# Fitting a minibinder to a DsrE family protein

How does a small helical protein hold a surface that is partly oily and partly charged? Our site, on a DsrE family protein from Nitrospirota, mixes aromatic rings, prolines and leucines with acids and arginines. A binder has to cover the hydrophobic side chains without stranding polar groups away from water.

Target sequence: MKKVLVLIQDGPFNTIRSSEGFRMTMGLSLADNEVSLLLMGDGVFNLLPLRAETIGQPSIQTYLEYFPKVRVQLYAEAGALADRGVQSLSEGVKRISHQEAFQLVSAAEVVIPFR

Starting minibinder, 94 residues: GDEEAVVEFAESLLEIARNSKSLEEVQDSGNEALRRAYKKLKPKDSKARKAFLKLIRALARVIGKASEEGEFDSEKIYEDFEEKADEILEELLS

The predicted pose of the binder on its target:
């Protein structure tokens, strides 16, 4: 069991890398790790209800439905949200400051960035 | 209203697809266009908001296909996206 932070910084036009980040988060949580997912930069656009699916993988929205059930903590950095006009958050997404995001990175044993 | 913002966004993405010299440039410029355009939408116009989301999805799918093929063909990316964008805009404006 490790304290893991997954970072997603890529928007929807980097679909493969963003999808891998969400899939990794689910897999790590199912392997009995303490997992948080932090959306920064363009990564906050993954919160939009795009309903895009790839062959053989669930949509990002499907992962978002399951994260509370597997106790994944989902965060979105406030500056990124404000800069991009993404104001409404789904239940289960916690808005955090730049300082709080830094504290999450510092507290993690493993940080896995998807850029 | 918001229909003009959606049309402007689609035109920006078409220009990006036509003029970019790499898949990375399409991706980066597309995300920049998304940042600018999304701020212009009012949250309550669901028809325009849906069209906006469909445009993102359409280009993301075209980019994904191009990435799988491993070759950057801007003309093919433009043609594939234009077909979907025209359908989306026709539905929005009808």
């Amino acid at each position: 069991m490790k304290k893991v932070l997954v970072l997603i910084q890529d928007g929807p036009f980097n679909t493969i890398r963003s999808s891998e980040g969400f899939r990794m988060t689910m897999g790590l949580s199912l392997a009995d790790n303490e997992v948080s997912l932090l959306l920064m930069g363009d990564g906050v656009f993954n919160l939009l209800p795009l309903r895009a699916e790839t062959i053989g993988q669930p949509s990002i929205q499907t992962y978002l439905e399951y994260f509370p059930k597997v106790r994944v903590q989902l965060y979105a950095e406030a500056g990124a949200l404000a800069d991009r006009g993404v104001q409404s958050l789904s239940e289960g997404v916690k808005r955090i400051s730049h300082q709080e995001a830094f504290q999450l990175v510092s507290a993690a044993e493993v940080v896995i960035p998807f850029r | 209203g918001d229909e003009e913002a959606v049309v402007e966004f689609a035109e920006s993405l078409l220009e990006i697809a036509r003029n970019s010299k790499s898949l990375e440039e399409v991706q980066d410029s597309g995300n920049e266009a998304l940042r600018r355009a999304y701020k212009k939408l009012k949250p309550k116009d669901s028809k325009a908001r849906k069209a906006f989301l469909k445009l993102i999805r359409a280009l993301a799918r075209v980019i994904g296909k191009a990435s799988e093929e491993g070759e950057f063909d801007s003309e093919k990316i433009y043609e594939d996206f234009e077909e979907k964008a025209d359908e989306i805009l026709e539905e929005l404006l009808s």

All structures here are computed, and the effect of each substitution is inferred from prediction rather than measured. Each round is compared with the parent sequence, the best design so far.

## The hydrophobic patch and its neighbouring loop

Round 1. If we swap in L34I, R57I and I63V, does the modelled binder hold the target any differently?

Prediction: yes, much more weakly, so the parent sequence stays. In helix 2 of the binder, Leu34 rests on the target's Pro12, Phe13 and Phe45. In helix 3, Ile63 meets Phe13, while Arg57 grazes the target loop from Leu50 to Ala52. The variant cannot be placed reliably on the target. Reshaping the hydrophobic side chains may spoil the fit, but we cannot single out a substitution.

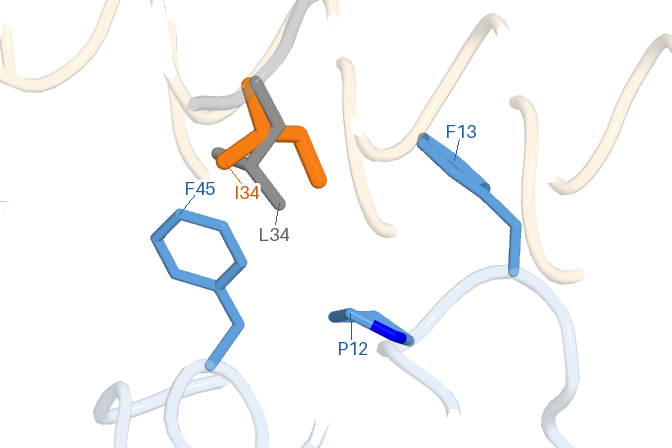
L34I beside the target's Pro12, Phe13 and Phe45, with the old side chain gray, the new one orange and target residues blue. The close-ups each come from a single predicted structure, whose polar contacts are dashed; the description keeps to bonds found in a majority of the models.

Round 2. A60I: keep or toss, on predicted binding?

Prediction: keep; binding improves, and A60I enters the parent sequence. The binder's Ala60 hardly reaches the target's Pro12, Phe13 and Thr15. Isoleucine settles against all of them and Ala52, probably filling space that a methyl group leaves empty. Elsewhere, the binder's Glu68 gains contact with the target's Ile55, while its Ile56 leaves Pro12.

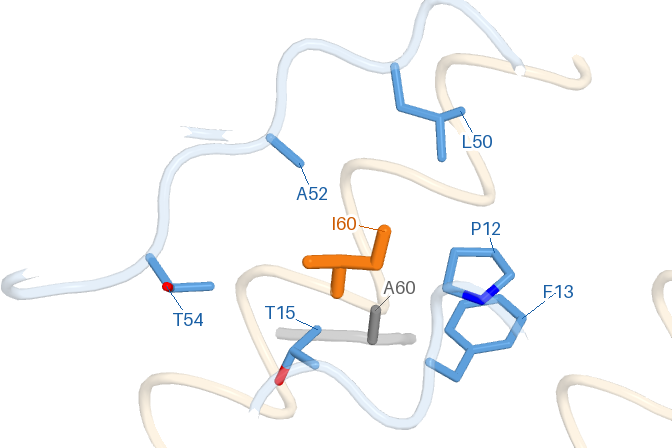
A60I with the target's Pro12, Phe13, Thr15 and Ala52.

Round 3. True or false: R57W changes predicted binding very little.

Prediction: false; binding deteriorates sharply, and we retain arginine. The binder's Arg57 now lies along the target's Leu50 and Ala52, whereas tryptophan meets Thr54 instead. Ile60 also loses the target's Ala52, and Glu68 loses Ile55. A broad, rigid ring seems to disturb how helix 3 sits against this loop.

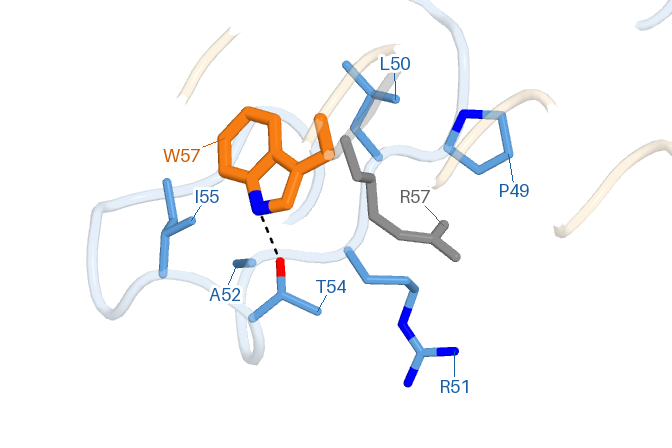
R57W beside the target loop containing Leu50, Ala52 and Thr54.

Round 4. Is predicted binding worse or better with R35K, Y38A and I60L together?

Prediction: neither, and the parent sequence stands. Lys35 touches the target's Asp42 but lacks arginine's salt bridge, along with its contacts to Phe45 and the like-charged Arg84. Ala38 reaches Phe45 and Arg84, giving up tyrosine's coverage of Leu48, Gly85 and Val86. Leu60 keeps Phe13 and finds Leu50, but leaves Pro12, Thr15 and Ala52. These losses do not explain the level result, and opposing effects could be hidden.

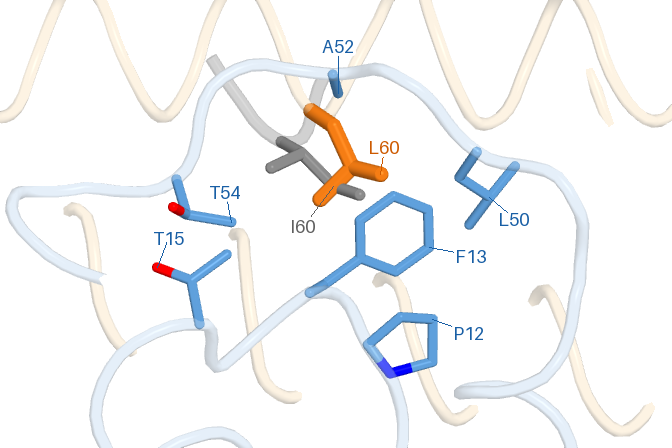
I60L among the target's Pro12, Phe13, Thr15, Leu50 and Ala52.

## The edges of the site

Round 5. Does Q27E favour modelled binding or disfavour it?

Prediction: it favours binding, and we carry it forward. In helix 2, the binder's Gln27 hydrogen-bonds to the backbone of the target's Phe13. Glutamate still lies against Phe13 and Asn14, but bonds to Asn14 instead. A carboxylate is a strong hydrogen-bond acceptor, which may make it the better partner here.

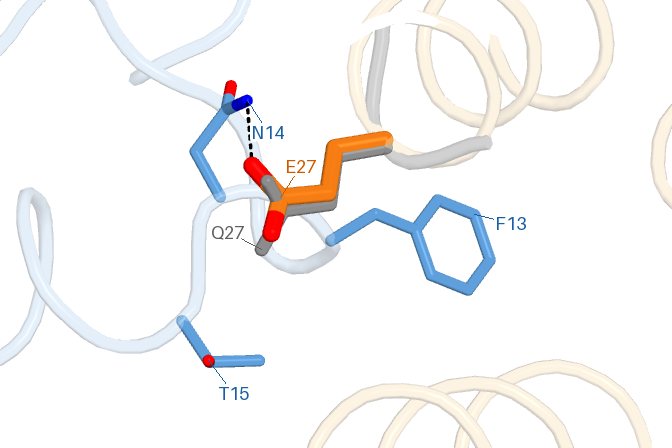
Q27E next to the target's Phe13, Asn14 and Thr15.

Round 6. With D73S swapped in, do we expect a different hold on the target?

Prediction: not really, so Asp73 stays. This position lies in a binder loop, and neither aspartate nor serine makes lasting contact with the target. Removing a charge away from the interface seems to matter little.

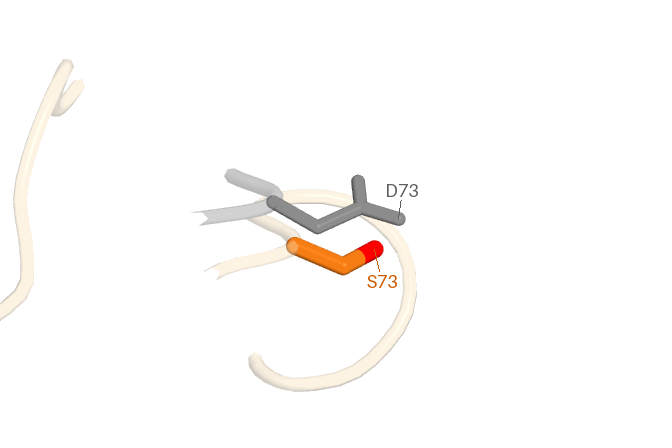
D73S, with no target residue close enough to be drawn.

Round 7. G30A, K39P and S67Q: keep or toss, as far as modelled binding goes?

Prediction: keep; binding improves, and all three join the parent sequence. Ala30 puts a methyl group on the target's Phe13, which glycine only brushes. Pro39 touches Arg84 as lysine does, without bringing a positive charge. Gln67 hydrogen-bonds to Thr15 and rests on Ile16, which serine scarcely reaches. Each could help, but the credit belongs to the set.

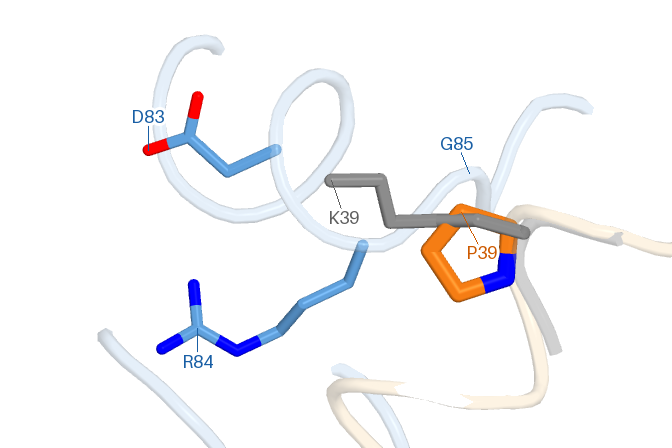
K39P beside the target's Asp83, Arg84 and Gly85.

## Along helix 3

Round 8. True or false: K44S, I56A and L59M together leave predicted binding much as it is.

Prediction: true, and none is adopted. Binder position 44 sits in a loop with no steady target contact either way. Ala56 keeps the target's Leu50 but loses Phe13, while Met59 takes over leucine's contact with that ring. Among other losses, the binder's Arg61 gives up its salt bridge to the target's Glu53. Perhaps enough hydrophobic cover remains around Phe13 to absorb these changes.

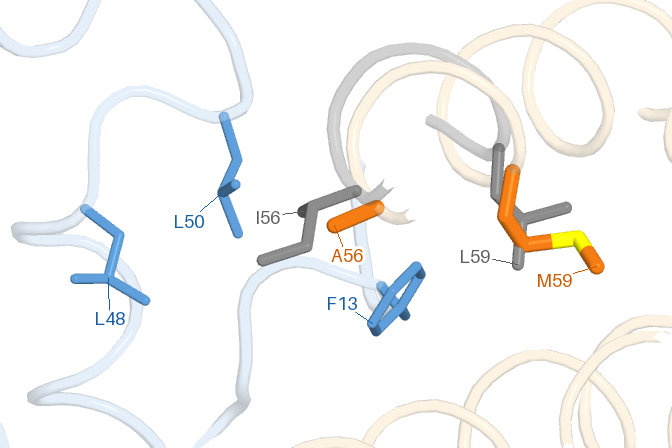
I56A and L59M with the target's Phe13, Leu48 and Leu50.

Round 9. Do we expect worse or better binding with R57K?

Prediction: neither; the parent sequence is unchanged. By now the binder's Arg57 hydrogen-bonds to the backbone of the target's Leu50 and touches Ala52. Lysine keeps only the Ala52 contact, suggesting that the hydrogen bond is dispensable.

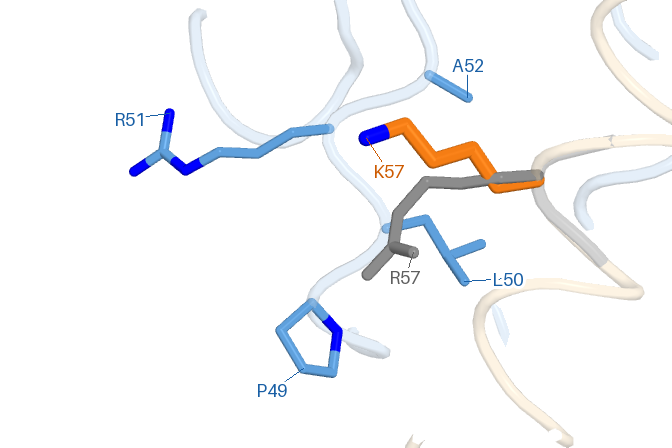
R57K against the target loop from Pro49 to Ala52.

Round 10. Do S29K, R57E and E82K favour predicted binding or disfavour it?

Prediction: neither, it seems, so we leave them behind. Binder positions 29, in helix 2, and 82, in helix 4, have no stable target contact before or after. Glu57 lies along the target's Leu50, Arg51 and Ala52, trading arginine's backbone bond at Leu50 for one at Arg51. The binder's Arg61 gains Ala52 but loses its salt bridge to Glu53. The loop appears to accommodate either charge.

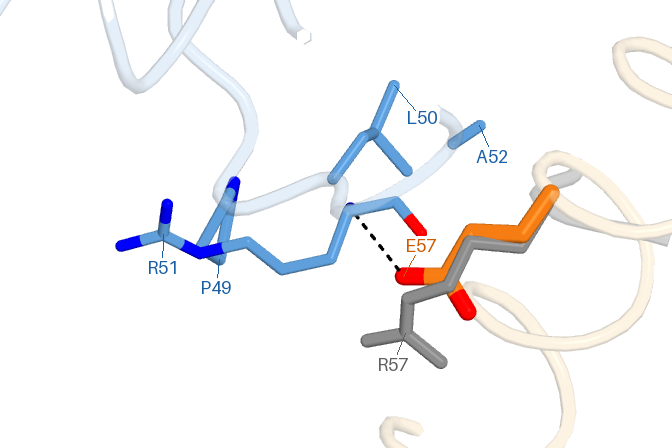
R57E beside the target's Leu50, Arg51 and Ala52.

## Polar and charged contacts

Round 11. If we introduce D28N, Y38R and Q67K, does the modelled hold change?

Prediction: yes, it weakens greatly, and the parent sequence stays. Asn28 keeps aspartate's hydrogen bond to the target's Asn14 but loses the salt bridge to Arg17. Arg38 abandons tyrosine's hydrophobic contacts and only skims Asp83. Lys67 keeps Thr15 but loses Ile16. The binder's Glu27 also loses its bond to Asn14. Alanine at 38 is tolerated in round 4, so an added charge may matter more than the missing ring, though the other substitutions could equally be responsible.

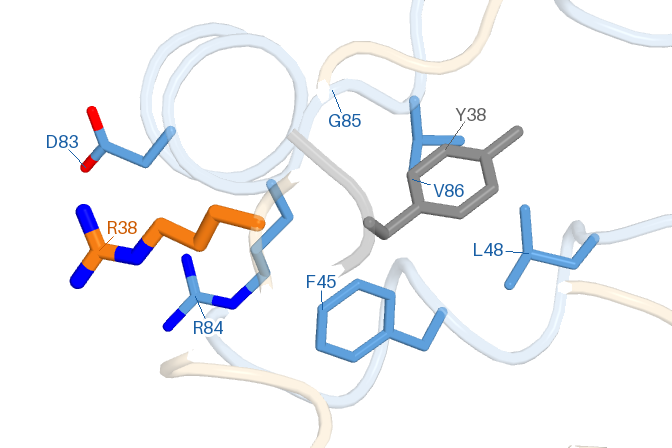
Y38R with the target's Phe45, Leu48, Asp83, Arg84 and Val86.

Round 12. D28E: keep or toss, judging by expected binding?

Prediction: toss; binding worsens. The binder's Asp28 links to both Asn14 and Arg17 of the target, while glutamate holds neither steadily. The salt bridges from the binder's Glu24 to Arg17 and from Arg61 to Glu53 also disappear. Since the charge is the same, the extra methylene probably puts the carboxylate out of position.

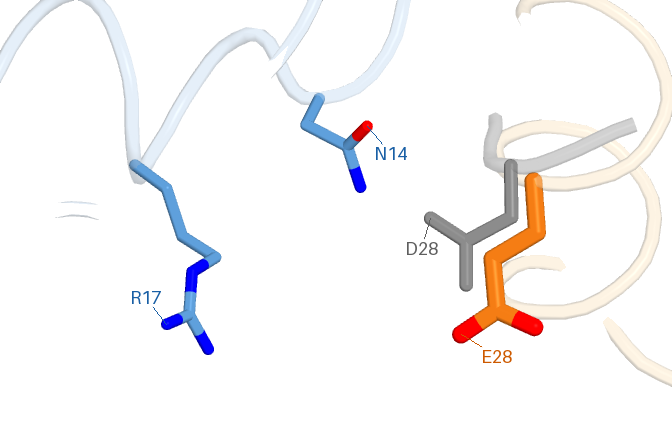
D28E near the target's Asn14 and Arg17.

Round 13. True or false: R57E alone changes modelled binding very little.

Prediction: true, so Arg57 remains. Glutamate again follows the target's Leu50 to Ala52 and bonds to the backbone of Arg51, while the binder's Arg61 loses Glu53. With arginine, lysine and glutamate all tolerated, and tryptophan not, a flexible polar side chain seems more important here than its charge.

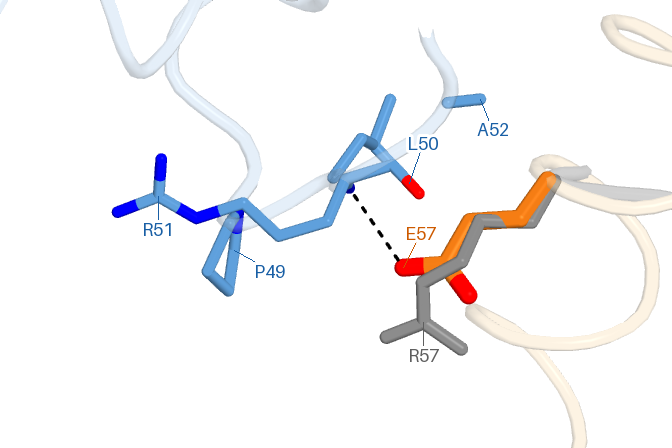
R57E alongside the target's Pro49, Leu50, Arg51 and Ala52.

Round 14. Is computed binding worse or better with R35Y?

Prediction: neither, and we keep the parent sequence. The binder's Arg35 forms a salt bridge with the target's Asp42 and touches Phe45, but sits close to the positive Arg84. Tyrosine lies against Asp83 and Arg84 instead. Relief from repulsion and the new packing may offset the lost salt bridge.

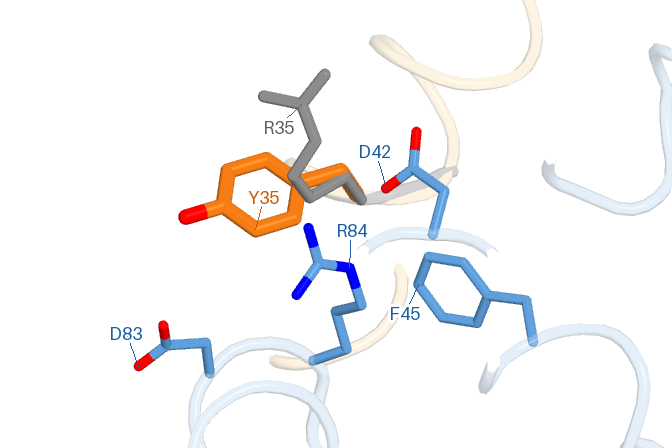
R35Y among the target's Asp42, Phe45, Asp83 and Arg84.

Round 15. Do R35M, R57Y and L59R favour modelled binding or disfavour it?

Prediction: they strongly disfavour it, and are dropped. No dependable bound arrangement emerges, so we can reason only from the old contacts. Methionine cannot form a salt bridge with the target's Asp42, tyrosine brings a ring to where tryptophan fares poorly, and arginine replaces a leucine lying on Phe13. Burying charge there would be costly, but the causes cannot be separated.

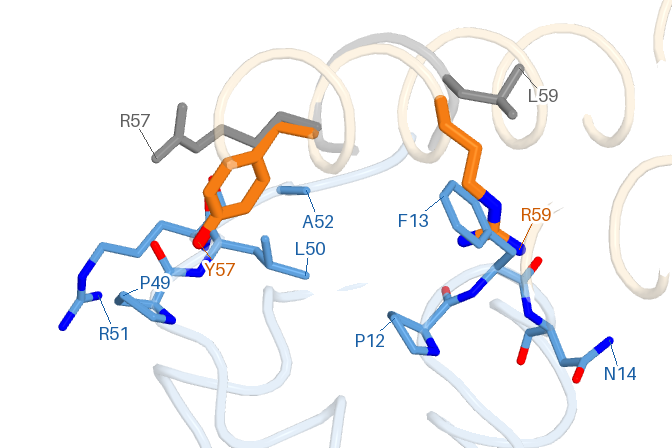
R57Y and L59R, with the variant laid onto the parent sequence's pose, near the target's Phe13, Leu50 and Ala52.

Round 16. If we swap in R35N, is the binder expected to hold on any differently?

Prediction: yes, less well, so Arg35 stays. Asparagine keeps the target's Phe45, exchanges the Asp42 salt bridge for a hydrogen bond and no longer reaches Arg84. That hardly explains the result, since tyrosine does without the salt bridge and lysine, in round 4, without Arg84 too. Asparagine's short length or poor fit to a helix may contribute.

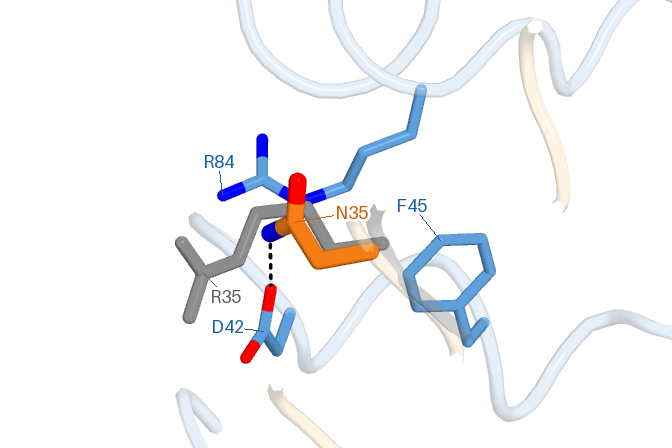
R35N with the target's Asp42, Phe45 and Arg84.

## What the target asks of a binder

The best design comes from round 7 and carries Q27E, G30A, K39P, A60I and S67Q. It is predicted to bind far better than the start, with a confidently modelled interface.

Its sequence: GDEEAVVEFAESLLEIARNSKSLEEVEDSANEALRRAYPKLKPKDSKARKAFLKLIRALIRVIGKAQEEGEFDSEKIYEDFEEKADEILEELLS

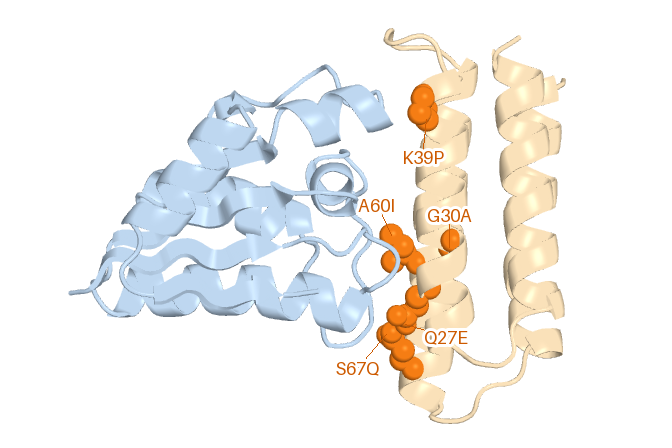
The whole final complex, with the target pale blue, the binder pale orange and side chains that differ from the start as orange spheres.

The predictions favour hydrophobic cover around the target's Pro12 and Phe13, supplied by the binder's Ala30, Leu34, Ile56, Leu59, Ile60 and Ile63. The clearest evidence is for isoleucine over alanine at 60. Leu53 and Tyr38 extend that cover toward the target's Leu48, although the tyrosine may be dispensable.

At the polar edge, they favour glutamate at binder position 27 and the shorter aspartate at 28, facing the target's Asn14 and, for Asp28, Arg17. Gln67 reaches the target's Thr15 and Ile16, though its own contribution is untested. Binder position 57 suits a flexible polar side chain of either charge, and 35 accepts arginine or tyrosine.

The predictions argue against glutamate at 28, asparagine at 35 and tryptophan at 57. Less certainly, because these come only in combinations, they argue against trimming or reshaping Leu34 and Ile63, and against placing arginine at 38 or 59, where the binder meets hydrophobic surface.